Mutations in a nanobody designed against amicyanin

The target was amicyanin, a small copper-binding electron carrier from Pseudomonadota. Its site consisted mostly of loops, where prolines and aromatic rings lay alongside a few charged residues.

Target sequence: MRRPSIALLMALSLGMAVGSAQTVCAEPAVHTVTIDSMQYSPPTLTVKVGETVVWVNRDPFPHTVTAQTGDFDSKGIAPGESWQFKPTKKGKFPYFCRFHPTMKGTLRVE

Starting nanobody: EVQLVESGGGLVQPGGSLRLSCAASGRTSDFYLQAWYRQAPGKGRELVAGINSDGSIRYADSVKGRFTISRDNAKNTLYLQMNSLRPEDTAVYYCAALRPRYEGGRYTFDADNLYWGQGTLVTVSS

Predicted structure:
Amino acid sequence: MRRPSIALLMALSLGMAVGSAQTVCAEPAVHTVTIDSMQYSPPTLTVKVGETVVWVNRDPFPHTVTAQTGDFDSKGIAPGESWQFKPTKKGKFPYFCRFHPTMKGTLRVE
Amino acid sequence: EVQLVESGGGLVQPGGSLRLSCAASGRTSDFYLQAWYRQAPGKGRELVAGINSDGSIRYADSVKGRFTISRDNAKNTLYLQMNSLRPEDTAVYYCAALRPRYEGGRYTFDADNLYWGQGTLVTVSS
């Protein structure tokens, strides 16, 4: 019994319909800061204007993300909830938790 | 509308124990968080231990295994059992309670809803 080389044609159906690289970067970057163990992680984050930052509270206590300059204030972020912010101004923005003033972070916007 | 009064502070030798109490009065039935904070000389106020309304507990790493937070709801009293005390535990200890607002079917948390006691001094020294 002779097997024809037609079996090689089945490999050509792979990968032709996928333009994976071109579909990935249509969206602005989203950065995550985790609030856990009374800390913001990362404690310093650099983003560009128009990018989104999401703070996710993984502590069993409420926390805030409050800029010392007054440029943003999440108010209380309940346990298991998140708060997002899209900066419109370049600068360095130290922030803290109003419930726990020794919790500090910095958002740098370029 | 809420008053918190700490007691049980004092002078103790290293390795000793103290039990702090915080009696709450006024409108106390809807606390979301009850906690102990401390402030050492020249430092900011930091969380020591807290217990939320569902019974979840958090300790600062520096006190974990040595301190125990508990509460007695019948007496409206929060406790901090402090064992194996060290000189670095020297601070004014504050009781705190958070009572959120309930608006539009959700809880709102604001730092202005955090009530504080007057503090009790703990000194750990030879």

Residues are numbered sequentially along each chain, without an antibody numbering scheme. All structures and outcomes came from computational prediction, and none was confirmed by experiment.

Initially, the binder's CDR1 and CDR2 loops gathered around target P60, F61 and P62, while CDR3 reached target G76, A78, R98 and F99. The binder's framework residues Y37 and L47 both met target H100. Each mutant was compared with the working design, the best sequence up to that point.

(1) Mutation of N to S at position 52, in CDR2, left predicted affinity essentially unchanged. Binder N52 had hydrogen-bonded to the backbone of target P60, whereas the shorter serine only grazed that residue. The bond therefore seemed dispensable in this background. The starting sequence remained the working design.

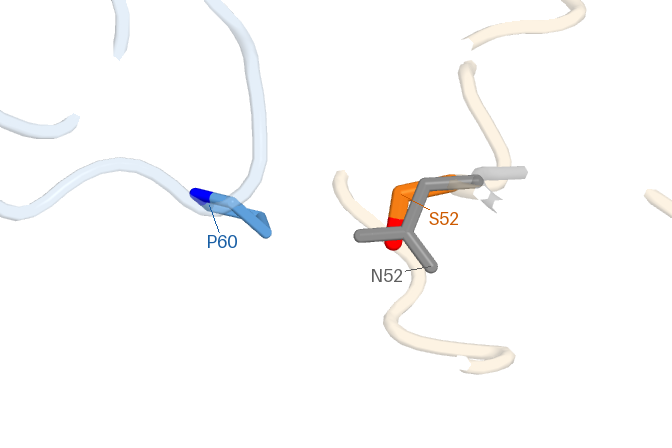
N to S at position 52 beside target P60, with the old side chain gray, the new one orange and target residues blue. In every panel, a dashed line is a polar contact in that particular model; some don't hold up in repeat predictions, and the text doesn't count them.

(2) Mutations of L to I at position 33 (CDR1) and R to Y at position 58 (CDR2) were predicted to stabilize the complex. I33 kept the contact with target F61 and added P62. R58 had formed salt bridges with target D36 and D59 and lain against P60 and F61; Y58 instead rested on M38 and P60. Nonpolar packing may have outweighed the lost charge pairs, although neither mutation could be credited alone. Both were carried forward.

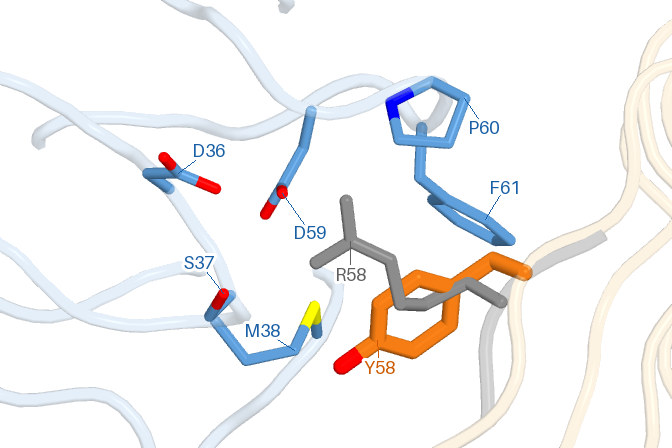
R to Y at position 58, with target D36, M38, D59, P60 and F61.

(3) With S to K at position 56, in CDR2, predicted affinity increased. Serine had made no lasting contact, but lysine reached target P60, plausibly using the hydrocarbon stretch of its long side chain. Elsewhere, binder Y32 gained a hydrogen bond to the P60 backbone, Y58 replaced L47 against target F61, and F109 met target P79. K56 joined the working design.

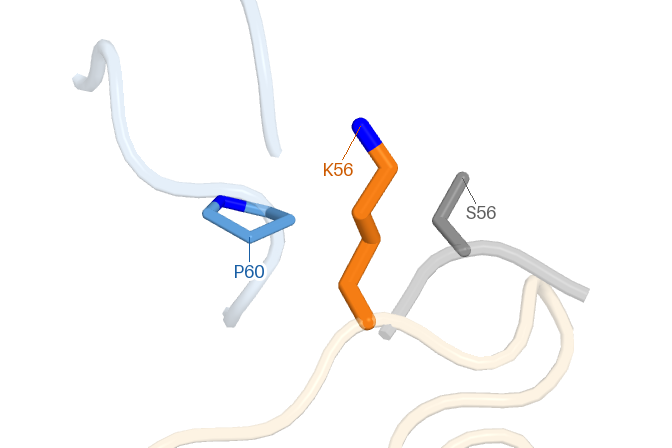
S to K at position 56, with target P60.

(4) The CDR3 mutant carrying F to V at position 109 and D to S at position 112 ranked far worse. F109 had spanned target P62, A78, P79 and F99; the smaller valine kept the backbone hydrogen bond to target G76 but packed only against that residue. S112 lost the salt bridge to target R98, and the bonds from binder Y32 to target P60 and binder R106 to target E81 also disappeared. Lost aromatic coverage and lost charge pairing could both have contributed. Neither mutation was kept.

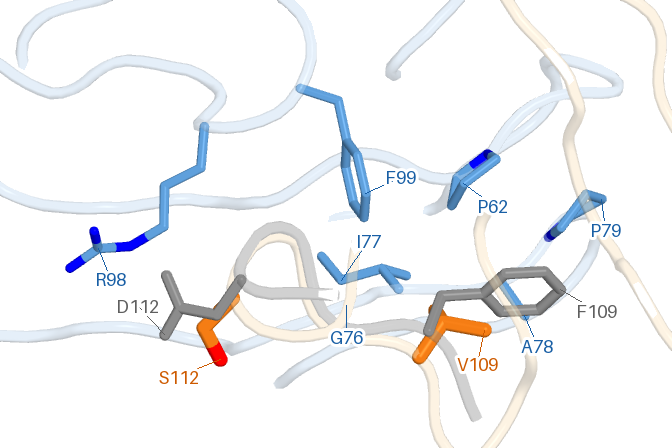
F to V at position 109 and D to S at position 112, with target P62, G76, A78, P79, R98 and F99.

(5) Combining R to G at position 106 with Y to P at position 107, both in CDR3, was predicted to destabilize the complex greatly. R106 had paired with target E81, while Y107 had only brushed target A78. The mutant could not be placed reliably, so its contacts were unknown, and it was discarded. Besides removing a charge, flexible glycine and rigid proline may together have reshaped the loop.

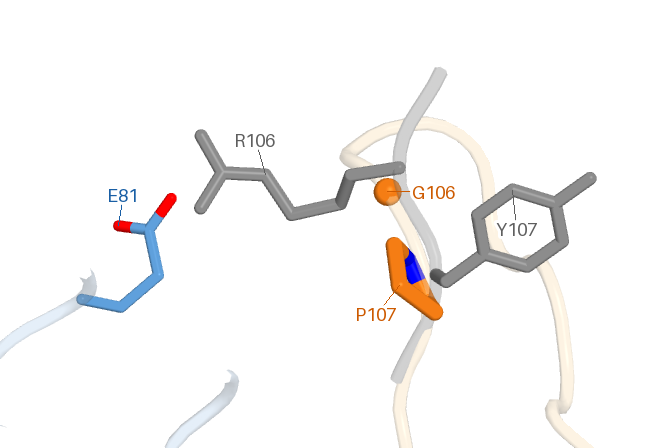
R to G at position 106 and Y to P at position 107, overlaid on the earlier design's pose, with target E81.

(6) After R to S at position 101 and D to S at position 110, both in CDR3, predicted affinity decreased. Neither residue at 101 contacted the target consistently. D110 had lightly touched target R98 and F99, whereas S110 grazed only F99. The salt bridge from binder R106 to target E81 was also lost, suggesting an indirect effect on the loop. The pair was dropped.

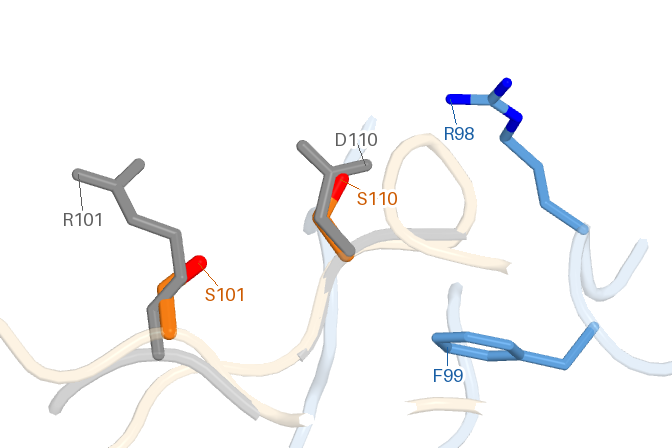
R to S at position 101 and D to S at position 110, with target R98 and F99.

(7) Mutations of I to M at position 33 (CDR1) and N to W at position 52 (CDR2) sharply decreased predicted affinity. I33 had lain against target F61 and P62, but methionine scarcely reached F61. W52 traded the backbone hydrogen bond for packing against target P60 and F61, while binder Y32 lost its contacts with P60 and P79, and K56 left P60. The bulky indole may have displaced its neighbors, though its effect was not isolated. The working design was unchanged.

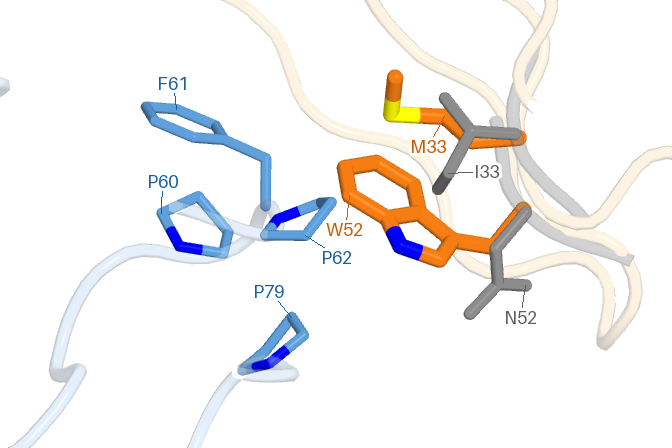
I to M at position 33 and N to W at position 52, with the old binder overlaid on the new pose beside target P60, F61, P62 and P79.

(8) On its own, D to S at position 110, in CDR3, ranked worse. The faint contact with target R98 again vanished, although binder Y37 gained packing against target H100, and L98 against target P62. Aspartate may have offered a favorable charge near R98, with which it had formed a salt bridge in the starting design. D110 was retained.

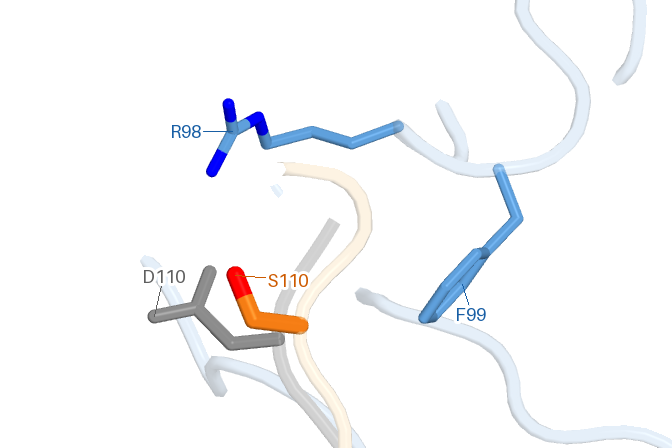
D to S at position 110, with target R98 and F99.

(9) Pairing N to S at position 52 (CDR2) with A to I at position 111 (CDR3) was predicted to destabilize the complex. S52 lost the hydrogen bond to target P60, while I111, like alanine, sat against target R98 and F99. Binder L98 shifted from target F99 to P62, and binder Y32 and R106 lost their bonds to P60 and E81. Since S52 had been neutral only in an earlier background, the cost could not be assigned to either mutation. The mutant was set aside.

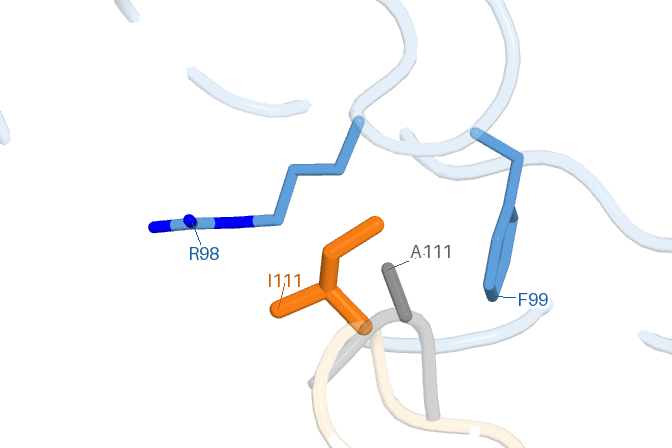
A to I at position 111, with target R98 and F99.

(10) The CDR2 mutant with G to F at position 50 and I to V at position 51 ranked worse. Both original residues had merely skimmed target F61. F50 now covered target M38, P60 and F61, and V51 made no stable contact. However, binder I33 lost target P62, N52 lost its hydrogen bond, and Y58 left F61. The added ring perhaps competed for an already occupied surface. Neither mutation was adopted.

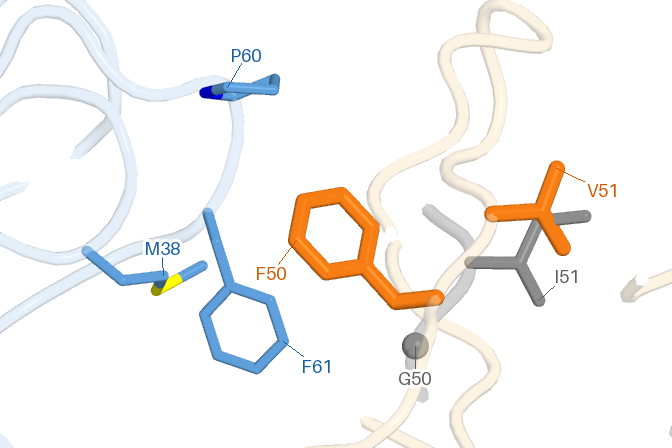
G to F at position 50 and I to V at position 51, with target M38, P60 and F61.

(11) For L to V at position 114, in CDR3, predicted affinity decreased. Both side chains lay against target F99, so the contacts did not explain the difference. Leucine's longer reach may have fitted the ring more closely, and it stayed in the working design.

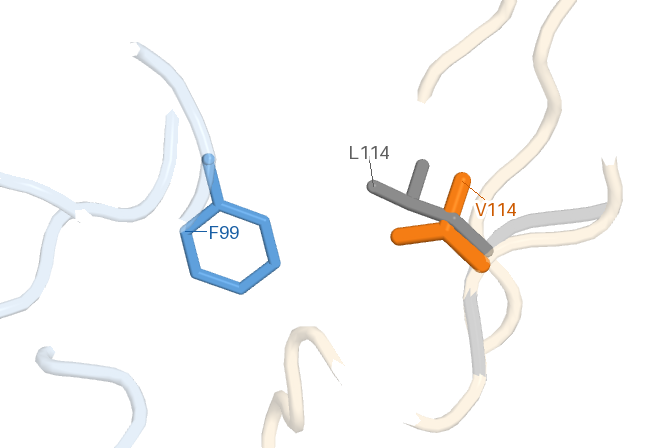
L to V at position 114, with target F99.

(12) Mutation of A to K at position 111, in CDR3, was predicted to destabilize the complex severely. Alanine had nestled against target R98 and F99, whereas no dependable arrangement emerged for the lysine mutant. A long, positive side chain would plausibly be repelled by R98 and costly to bury beside F99. The mutation was rejected.

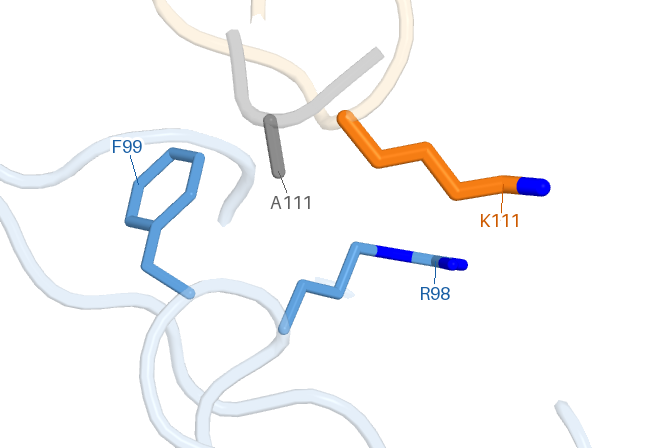
A to K at position 111, with target R98 and F99.

(13) With D to S at position 30 (CDR1) and N to T at position 52 (CDR2), the design ranked worse. Position 30 had no persistent target contact in either form. T52 lost the backbone hydrogen bond and only brushed target P60 and F61, and binder F109 lost target P79. Branched threonine may have been a poor substitute for the amide, though an indirect role for D30 remained possible. Both mutations were dropped.

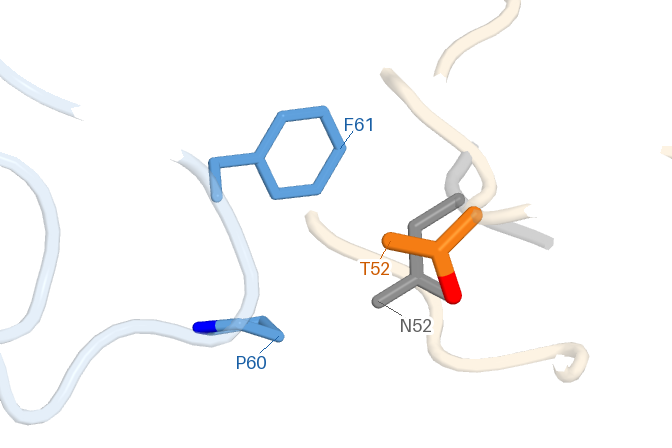
N to T at position 52, with target P60 and F61.

(14) Together, K to T at position 56 (CDR2) and A to V at position 111 (CDR3) decreased predicted affinity. T56 still met target P60, and V111 still met R98 and F99. The differences lay elsewhere: binder Y32 lost its hydrogen bond to target P60 and its packing against P62, while binder Y37 gained both kinds of contact with target H100. That exchange may have been unfavorable. The mutant was not carried forward.

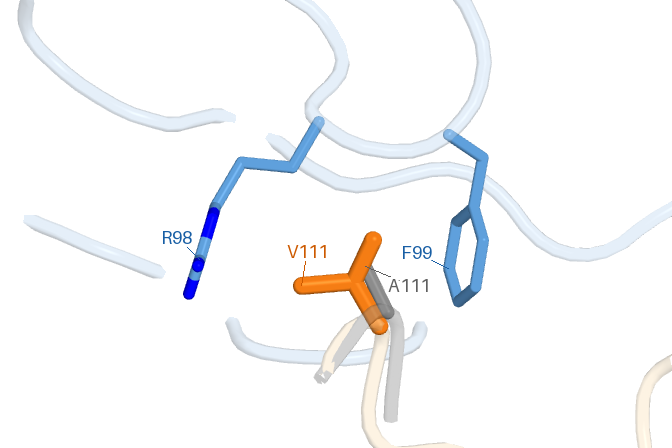
A to V at position 111, with target R98 and F99.

(15) The CDR3 mutant combining T to V at position 108 and A to I at position 111 ranked better. Neither residue at 108 engaged the target steadily. I111 kept alanine's partners, target R98 and F99, while binder D112 lost its salt bridge to R98. These contacts did not explain the gain. Isoleucine may have buried more nonpolar surface, but it had also appeared in the poorer mutant 9, so the accompanying mutation evidently mattered. Both mutations entered the working design.

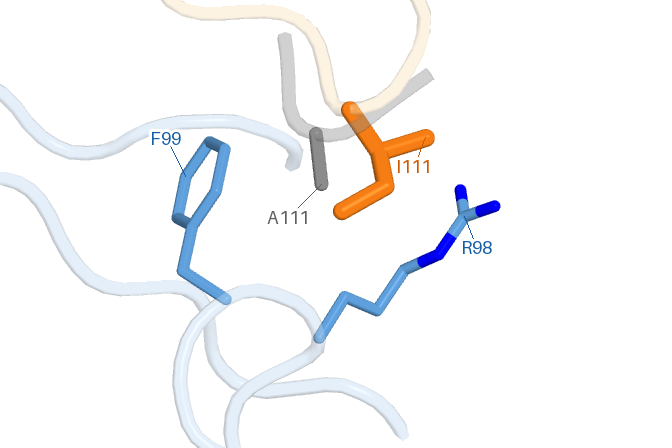
A to I at position 111, shown with target R98 and F99.

(16) Mutations of K to T at position 56 (CDR2) and D to S at position 110 (CDR3) were predicted to destabilize the complex. Position 56 stayed against target P60, and position 110 still grazed F99. Binder Y32 lost packing against target P62 and P79, while framework Y37 and L47 gained contacts with target H100 and F61, respectively. As in mutant 14, added framework contacts apparently did not offset the losses. K56 and D110 were kept.

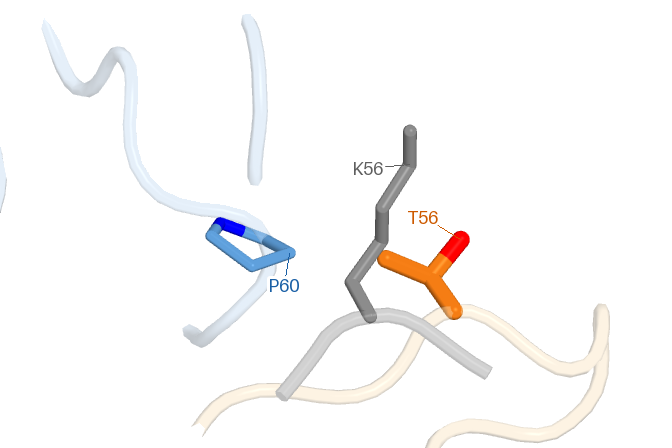
K to T at position 56, with target P60.

(17) Following I to V at position 33, in CDR1, predicted affinity increased. Valine, one carbon smaller, held target F61 but gave up P62. Binder L98 took up the P62 contact, and N52 gained packing against F61. Trimming the side chain may have let its neighbors settle closer to the target loop. V33 was carried forward.

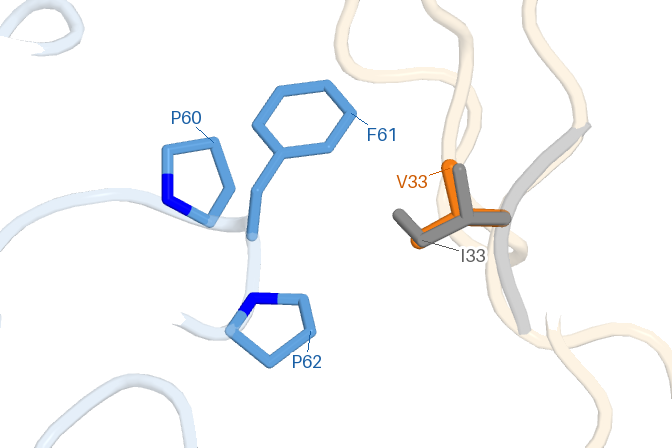
I to V at position 33, with target P60, F61 and P62.

(18) The mutant with Y to N at position 32 (CDR1) and N to M at position 52 (CDR2) ranked far worse. Y32 had rested on target P79, and N52 had bonded to the P60 backbone while touching F61. The mutant's placement was too uncertain to assign contacts. Removing an aromatic contact with proline along with the amide at 52 may have cost two footholds at once. It was discarded.

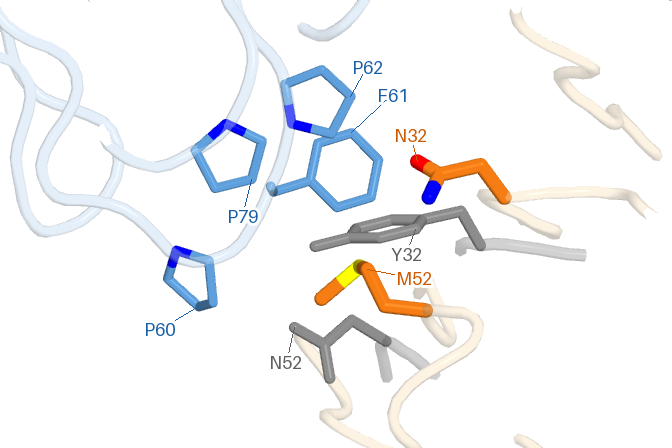
Y to N at position 32 and N to M at position 52, with target P60, F61, P62 and P79.

Mutant 17 was the best design overall, ranking far better than the start with a confidently predicted interface. It differed from the starting nanobody by V33, K56, Y58, V108 and I111.

Final nanobody: EVQLVESGGGLVQPGGSLRLSCAASGRTSDFYVQAWYRQAPGKGRELVAGINSDGKIYYADSVKGRFTISRDNAKNTLYLQMNSLRPEDTAVYYCAALRPRYEGGRYVFDIDNLYWGQGTLVTVSS

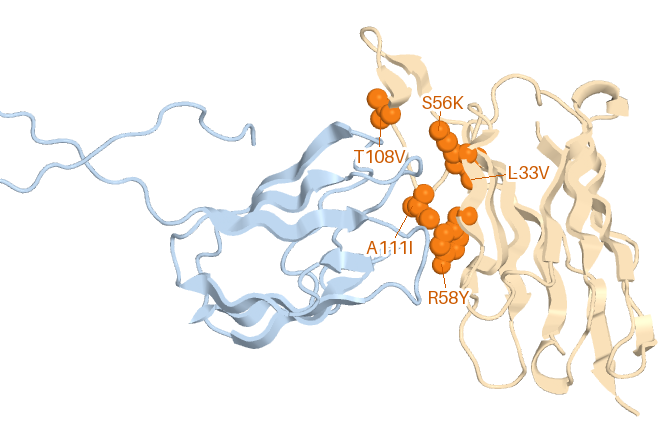
The whole final complex, with the target pale blue, the binder pale orange and side chains that differ from the start as orange spheres.

The predictions favored a binder that covered the target's prolines and aromatic rings with closely fitted, largely nonpolar side chains. Around target M38, P60 and F61, this meant a small branched residue at binder position 33, lysine at 56 and tyrosine at 58. Asparagine at 52 supplied a hydrogen bond to the target backbone, although serine was tolerated in the starting design. Binder Y32 covered target P79, while framework Y37 bonded to the F99 backbone and L47 met M38 and H100.

Around target F99, the favored binder residues were hydrophobic: L98, L114, the broad ring of F109, and I111, which improved the ranking in company with V108. The preferred charges were R106, opposite target E81, and D110, near target R98. The predictions disfavored lysine at 111, serine at 110 and valine at 114 individually. They also disfavored paired mutations that added bulk at 50 or 52, put threonine at 52 or 56, removed the ring at 32 or 109, or placed glycine and proline at 106 and 107.